The surface covered by the binder is the exposed edge of a β-sheet, together with the helices and loops beside it, on an acyl-CoA thioesterase from Rheinheimera. The binder is an 84-residue minibinder. All structures and effects described here are computed by a structure prediction model, and real binding may differ.

Target sequence: MNTYLVSYADTDAGGVLHHAKYLELAETGRHWWLKRRELSFSRLNKEHGVSLVVHAIAAKYQAAIFLEDELEVKTVLRSIDRSGVVWQTRISSRNTLCCAVTTRMVCVQAAEKTIMAMPDYLIAKLTAEVESD

Starting binder sequence: HALFAAFVPSETGDEGSLVFYFPPFKELEVEVVIRTRSGRRLTQRVPAVADDDSGLLRAEVRFPKEVDPDIESIEAKVLDVRLN

In silico complex, binder last:
Amino acid sequence: MNTYLVSYADTDAGGVLHHAKYLELAETGRHWWLKRRELSFSRLNKEHGVSLVVHAIAAKYQAAIFLEDELEVKTVLRSIDRSGVVWQTRISSRNTLCCAVTTRMVCVQAAEKTIMAMPDYLIAKLTAEVESD
Amino acid sequence: HALFAAFVPSETGDEGSLVFYFPPFKELEVEVVIRTRSGRRLTQRVPAVADDDSGLLRAEVRFPKEVDPDIESIEAKVLDVRLN
Repeated sequence: MNTYLVSYADTDAGGVLHHAKYLELAETGRHWWLKRRELSFSRLNKEHGVSLVVHAIAAKYQAAIFLEDELEVKTVLRSIDRSGVVWQTRISSRNTLCCAVTTRMVCVQAAEKTIMAMPDYLIAKLTAEVESD
Repeated sequence: HALFAAFVPSETGDEGSLVFYFPPFKELEVEVVIRTRSGRRLTQRVPAVADDDSGLLRAEVRFPKEVDPDIESIEAKVLDVRLN
């Protein structure tokens, strides 16, 4: 889980967090999720020649976020199988869920830039990290 | 590597827009569905095309500006991408 302080750069003229910023926070959340497990998107590329790329993203906006709100950003792995990986990032302020972002990523062979099945070694490594809640 | 978006006002000020960026793979088609709390469903299919300034693929979705504060959900997905 990460914290984030909303700044002027993040808000529109009305002081409300831009819808795009929620997606950026979700991206950072996925980076941290991997980093805490001694993984990263760049290491997957360098060591295994694969890239994970966004195939679908869904954001549900449940409560507005304002300038100088302190956010809690929590990312979990929802599924991983040969077809891809699904993450969910929950963005909360003051114990209120403000947004849920669900991101499906697929595996691409980095050199050929072609879609491939999620590698078995990655599925085996991460399956135990799946959270159902 | 990641999808990210920016809100960009239109030149006339009567439209809002969302811009999505993708890694510089093949050009893609993206389907975007915006649902509003008032019950509107706005669907667009737009190309993600090479953007010289960012070096990424860029897709832009436009919508009436009054929709922005009423947005309940945004879904974006890449069309015609298949896992073999």

At the start, binder residues 72–78 pair through backbone hydrogen bonds with the target strand from H55 to Y61, while both binder termini lie against the target. Each trial makes replacements in the parent, the best binder so far, and is compared with it.

Trial 1 is R37→F/E72→Y/V81→Y. In the parent, R37 and E72 hydrogen-bond to the backbone of target Y61, and V81 rests on target I115. Predicted binding is about the same, and the parent stays. F37 loses its hydrogen bond, Y72 keeps the backbone pairing and reaches target K60, and Y81 spreads over target V53, H55, V106 and I115. Gains and losses may cancel.

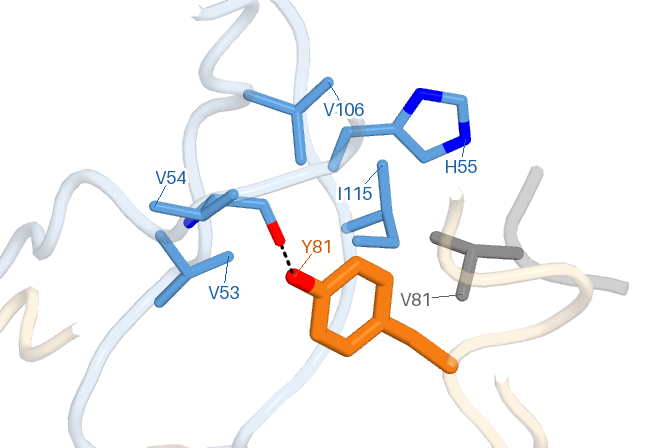
V81→Y, with the old side chain in gray, the new one in orange, and target V53, V54, H55, V106 and I115 in blue. Here and below, any dashes link polar atoms that lie close in one sampled model; the text goes by what most predictions agree on, which may be fewer bonds.

Trial 2 combines I71→T/A76→K/L83→I. I71 lies against target H19 and Y61, A76 pairs with the backbone of target I57, and L83 contacts target I115. Predicted binding is far weaker, and the variant is dropped. The model cannot place it reliably, so any explanation is tentative, but threonine offers less nonpolar surface and lysine would put a charge beside hydrophobic I57.

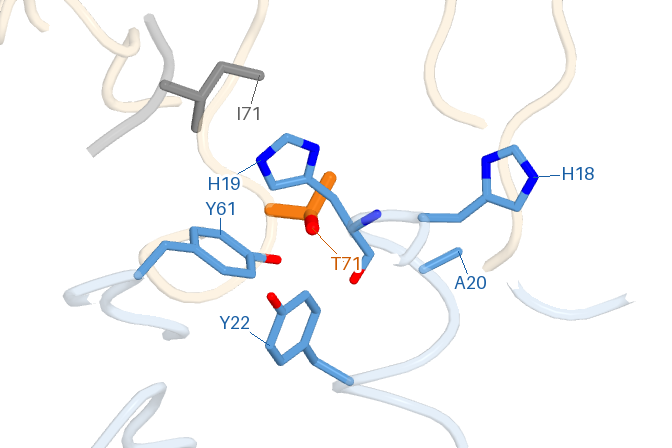
I71→T, laid onto the parent's pose, with target H19, A20 and Y61.

Trial 3 alters the two termini with H1→S/N84→S. H1 grazes target F41, M105 and L52–V54, and N84 grazes target I115. The pair is predicted to be helpful and gives the new parent. S1 lies loosely near target S51–V53 and S84 near target T114. Such faint contacts do not explain the gain.

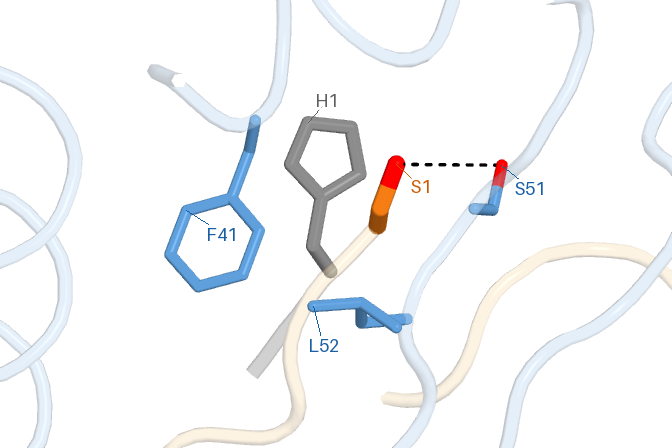
H1→S, with target F41, S51 and L52.

Trial 4 introduces P9→S/D68→N/R82→E. P9 and R82 have no consistent partner, whereas D68 hydrogen-bonds to target H19 close to the like-charged target D12. Predicted binding hardly moves, so the parent is retained. N68 keeps the hydrogen bond, and S9 and E82 only brush target A20 and I115, respectively. The charge repulsion that asparagine removes appears to be minor.

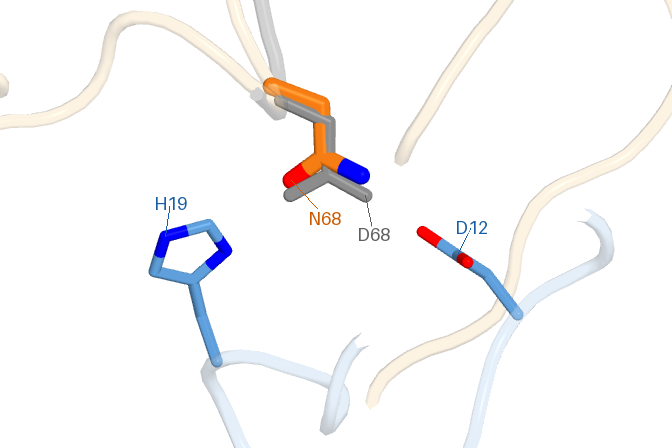
D68→N, with target D12 and H19.

In trial 5, L18→E/I74→F/A76→V, binder L18 starts against target A20. I74 pairs with target A59 and leans on target Y61, and A76 pairs with target I57. Predicted binding is much weaker, and the variant is discarded. The backbone bonds persist, F74 reaches target L23 and V76 contacts I57, but E18 only skims target H19 and A20. Added contacts do not guarantee a better fit: a charge in place of leucine, or crowding at position 74, may outweigh them.

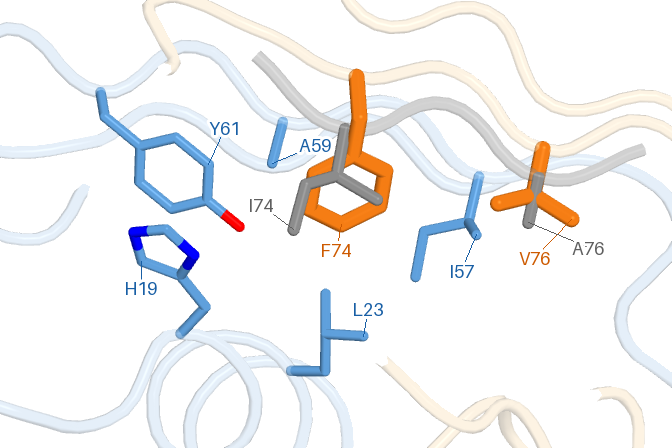
I74→F and A76→V, with target H19, L23, I57, A59 and Y61.

Trial 6 is R41→E/V81→L/R82→E, at three binder positions without consistent target contact in the current parent. Predicted binding is stronger, and all three are carried forward. L81 settles on target H55, V106 and I115, and binder L83 gains target A117, although binder F25 loses target V53. E41 remains free of the target and E82 scarcely meets it. Leucine's longer reach into a largely nonpolar patch is the likeliest cause, though it is not tested alone.

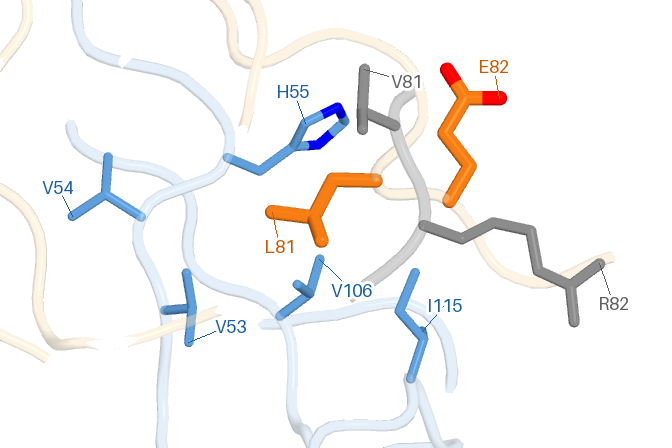
V81→L and R82→E, with the old binder laid onto the new pose, beside target V53, H55, V106 and I115.

Trial 7 tests L3→I/D68→Q/D80→N. L3 sits on target V54 and I57, D68 bonds to target H19, and D80 grazes target I115. The set is predicted to be harmless but brings no gain, and the parent stays. I3 keeps both hydrophobic partners, Q68 loses the hydrogen bond and N80 has no regular contact. The bond to H19 seems dispensable, unless new contacts from binder K77 and V78 to the target strand compensate.

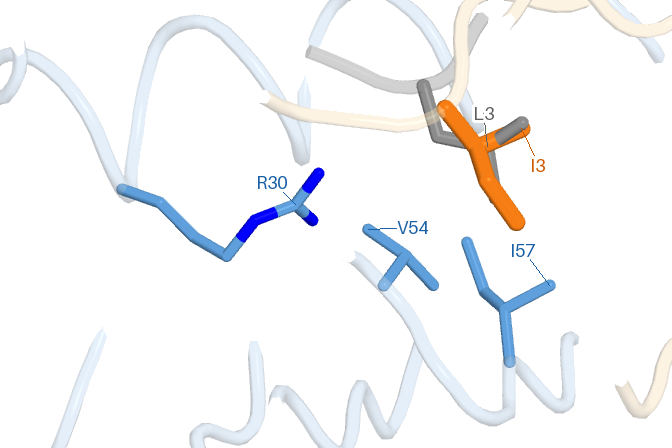
L3→I, with target R30, V54 and I57.

Trial 8 makes F20→W/E75→M/L83→D. Binder F20 lightly touches target L23, E75 rests on target A58, and L83 covers target I115, M116 and A117. The combination is predicted to be very harmful and is set aside. W20 only brushes target I57 and M75 stays on A58, while D83 leaves the target and binder L81 loses target V106. A carboxylate suits this nonpolar loop poorly and probably loosens the binder's tail.

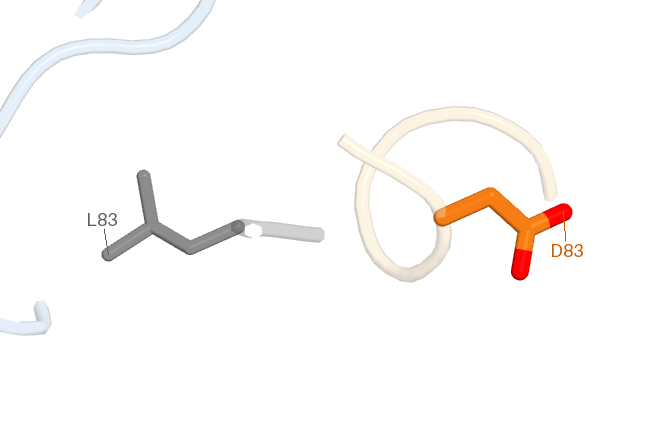
L83→D, with the old binder laid onto the new pose and no target residue close enough to be drawn.

Trial 9 pairs S73→G/E82→H. S73 contacts target K60, and E82 is at the fringe of target H55 and I115. Predicted binding is weaker, leaving the parent in place. G73 gives up K60, and H82 merely grazes I115. Glycine removes a side chain and tends to destabilize β-strands, either of which could account for the loss.

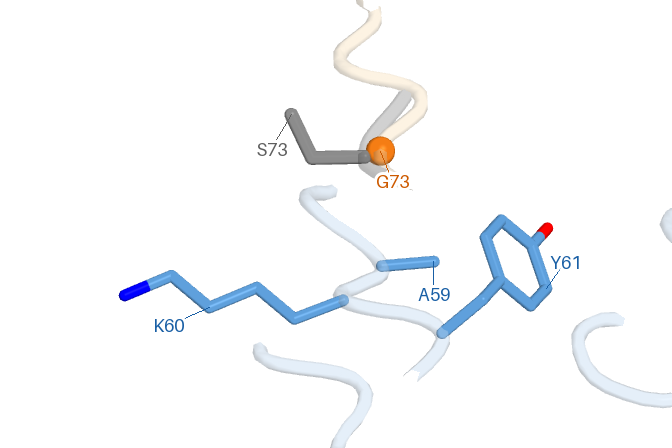
S73→G, with target A59, K60 and Y61.

In trial 10, F25→E/L81→N, F25 begins on target V108 and K113, and L81 on target H55, V106 and I115. Predicted binding falls sharply, and neither replacement is kept. E25 retains only glancing contacts, with no salt bridge to K113, and N81 no longer holds its patch. Both sites likely need nonpolar bulk, but their shares in the loss cannot be separated.

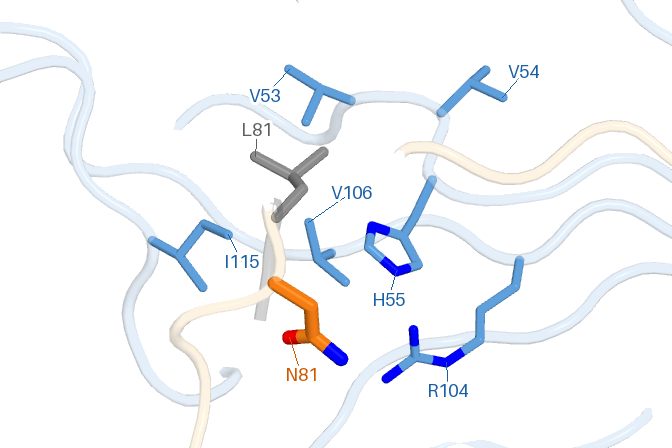
L81→N, with target V53, H55, V106 and I115.

Trial 11, S1→H/L81→V, restores two starting residues. In the parent, S1 lies against target F41 and L81 against target H55, V106 and I115. The reversion is predicted to be harmful and is not adopted. H1 only skims target N45 and S51. V81 keeps H55 and I115 but misses V106, and binder L83 loses target M116 and A117. This fits the idea that leucine's extra length helps seat the tail, although position 1 may also contribute.

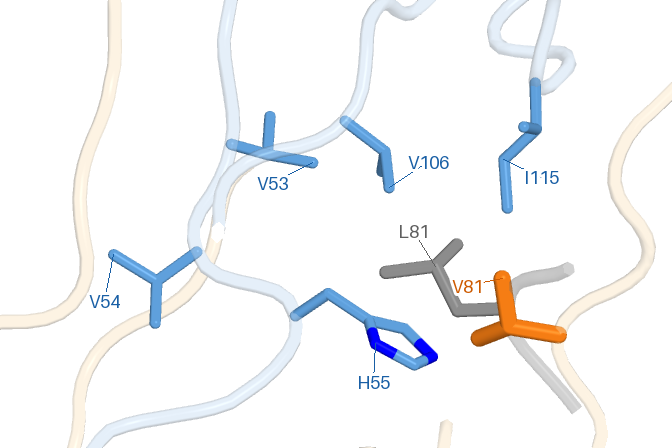
L81→V, with target V53, H55, V106 and I115.

Trial 12 introduces I74→V/A76→S/E82→P. I74 pairs with target A59 and contacts target Y61, A76 pairs with target I57, and E82 grazes target H55 and I115. Predicted binding is far weaker, so the parent stands. The strand pairing survives and P82 adds a backbone bond to I115, but binder F25 loses target V108 and binder L83 loses target M116 and A117. Less nonpolar surface along the strand, or a tail constrained by proline, could be responsible.

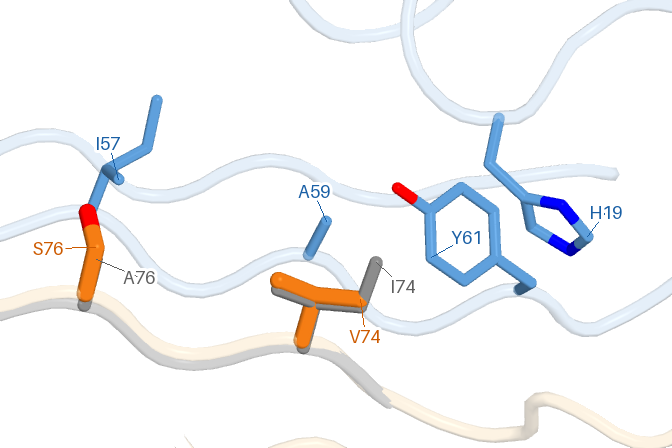
I74→V and A76→S, with target H19, I57, A59 and Y61.

Trial 13 is A5→F/L81→K. A5 is in light contact with target A20, L23 and E24, and L81 occupies the patch around target V106. The variant has weaker predicted binding and is dropped. F5 meets E24, but K81 finds no lasting partner and binder L83 again slips off target M116 and A117. Lysine has the length, but its charge presumably keeps it out of the patch.

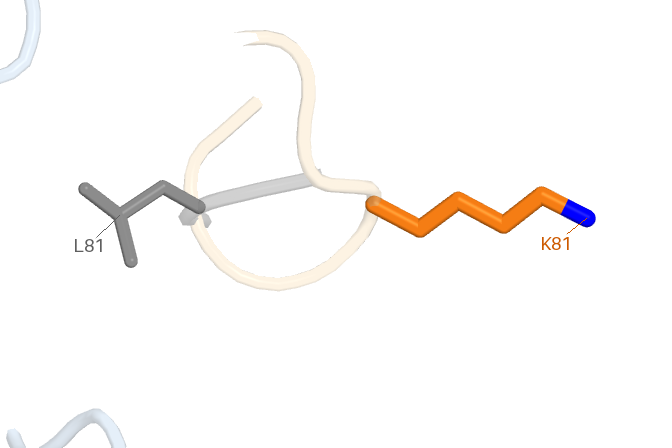
L81→K, with the old binder laid onto the new pose and no target residue near enough to be drawn.

Trial 14 combines I71→M/E72→A/A76→K. I71 rests on target H19 and Y61, while E72 and A76 pair with the backbones of target Y61 and I57, respectively. These replacements are predicted to be severely harmful and are discarded. As in trial 2, no reliable placement emerges. The shared K76 is a plausible cause, but both trials also alter position 71.

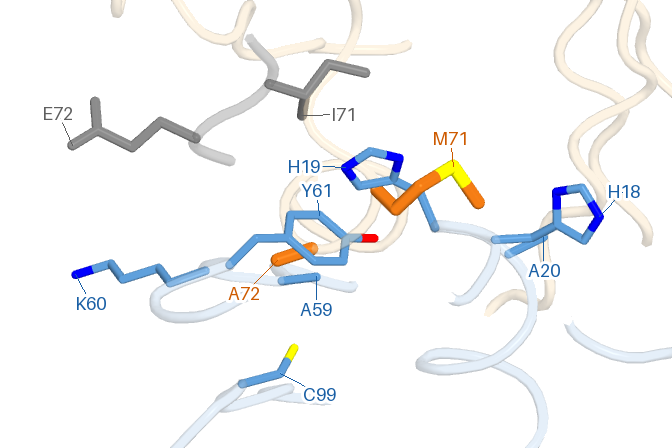
I71→M and E72→A, laid onto the parent's pose, with target H19, A59, K60 and Y61.

Trial 15 tests F22→V/I74→T/L81→H. F22 brushes target V54, I74 lies at target A59 and Y61, and L81 covers target H55, V106 and I115. Predicted binding is much weaker, and the parent remains. T74 keeps its contacts and adds a hydrogen bond to Y61, but V22 and H81 lack regular contact, and binder L18, F25 and L83 each lose some packing. A new polar bond apparently cannot repay the hydrophobic contact lost.

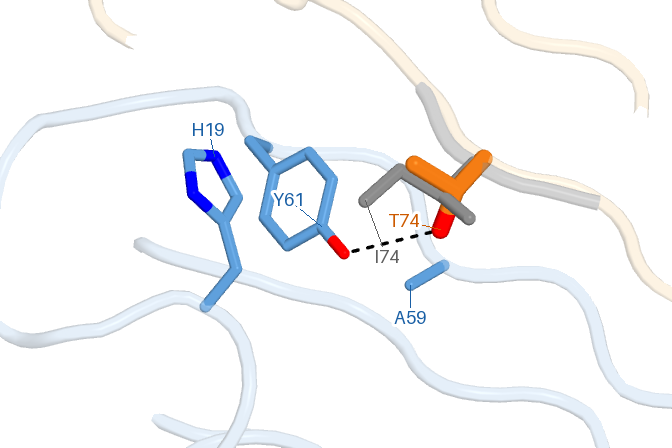
I74→T, with target H19, A59 and Y61.

Trial 16 makes L3→H/S73→T/L83→Y. L3 contacts target V54 and I57, S73 target K60, and L83 target I115–A117. Predicted binding is essentially unchanged, and the parent is kept. H3 trades I57 for target V53 and forms a backbone hydrogen bond to target R30, while T73 and Y83 preserve the earlier contacts. Tyrosine's ring seems able to cover the loop much as leucine does.

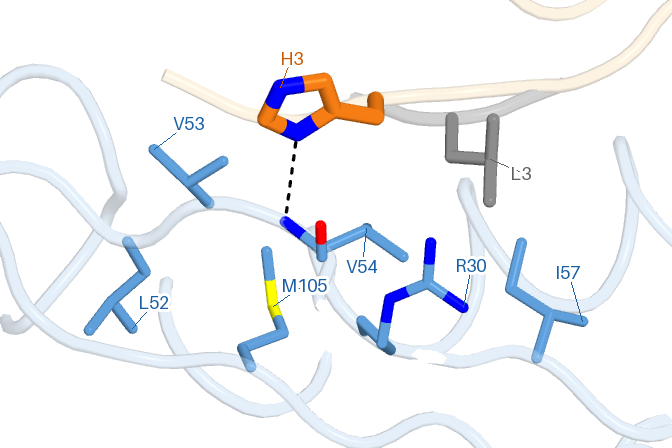
L3→H, with target R30, V53, V54 and I57.

In trial 17, A2→I/F20→L/V78→L, A2 starts against target E27 and binder F20 grazes target L23. V78 meets target H55 through both backbone bonding and packing. The set is predicted to be harmful and is not carried forward. I2 extends to target H31 and F41, but L20 loses contact, L78 keeps only the backbone bond, and binder L83 leaves target M116 and A117. These scattered losses probably exceed what I2 adds.

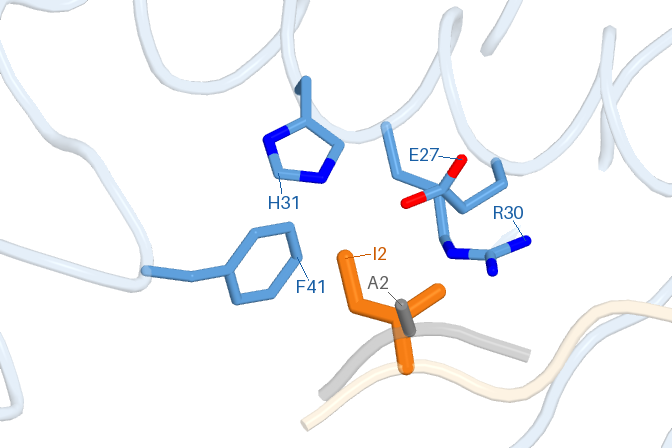
A2→I, with target E27, R30, H31 and F41.

Trial 18 is F7→S/I71→L/E82→D. F7 lies on target H18, I71 on target H19 and Y61, and E82 loosely near target H55 and I115. The replacements are predicted to be harmless, with no advantage over the parent, which stays. L71 keeps both partners, suggesting that a similar aliphatic side chain suffices. S7 nearly loses H18, perhaps offset by a hydrogen bond from D82 to H55.

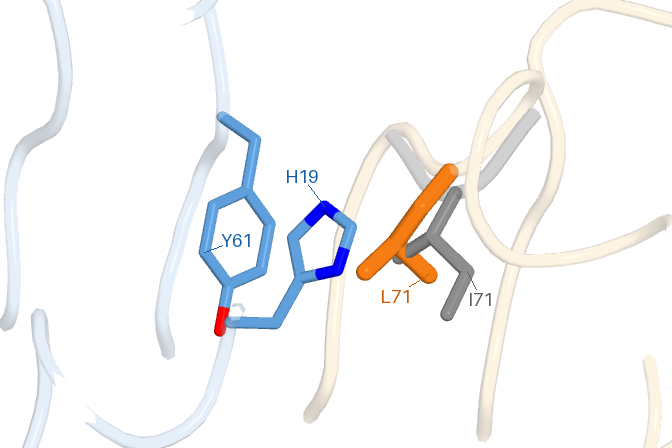
I71→L, with target H19 and Y61.

Trial 19 introduces A2→D/A50→Y/A76→F. A2 touches target E27, A50 has no regular target contact, and A76 pairs with the backbone of target I57. Predicted binding is stronger, and this variant becomes the parent. D2 forms a salt bridge with target R30 and a backbone hydrogen bond to E27, despite that residue's like charge, and also contacts target F41, V54 and M105. F76 keeps the strand pairing and adds packing on V54 and I57, while Y50 stays clear of the interface. The salt bridge and the aromatic packing may both contribute, but neither is isolated.

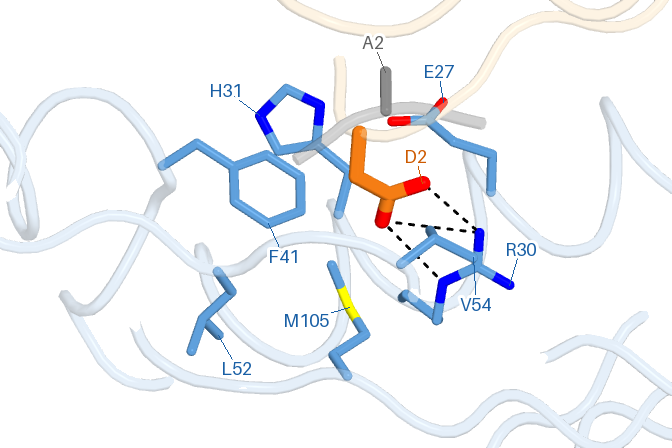
A2→D, with target E27, R30, F41, V54 and M105.

The best design overall is that of trial 19, which carries H1→S/A2→D/R41→E/A50→Y/A76→F/V81→L/R82→E/N84→S. Its interface is modelled with confidence, and its predicted binding is far stronger than that of the starting binder.

Final binder sequence: SDLFAAFVPSETGDEGSLVFYFPPFKELEVEVVIRTRSGRELTQRVPAVYDDDSGLLRAEVRFPKEVDPDIESIEFKVLDLELS

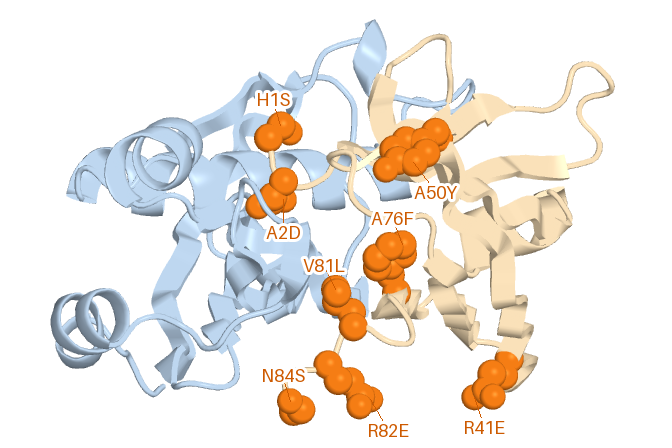
The whole final complex, with the target in pale blue, the binder in pale orange, and side chains that differ from the start as orange spheres.

The predictions favor a binder strand paired with target H55, I57, A59 and Y61 and supported by nonpolar side chains. These are isoleucine or leucine at binder position 71, isoleucine at 74, phenylalanine at 76 over target V54 and I57, and valine at 78. Every variant that alters I74 has much weaker predicted binding, and so does every one with lysine, serine or valine at 76, so bulk alone does not explain that site. Beyond the strand, the models favor leucine at binder 81 for target H55, V106 and I115, leucine or tyrosine at 83 for target I115–A117, and phenylalanine at 25 for target V108 and K113. At the other terminus, they favor aspartate at binder 2, facing target R30, while positions 3 and 68 tolerate some variation.

The predictions argue against charged or small polar side chains at binder 18, 25, 76, 81 and 83, histidine at 81, and glycine in the pairing strand. Because every trial changes several residues at once, each of these preferences remains an inference.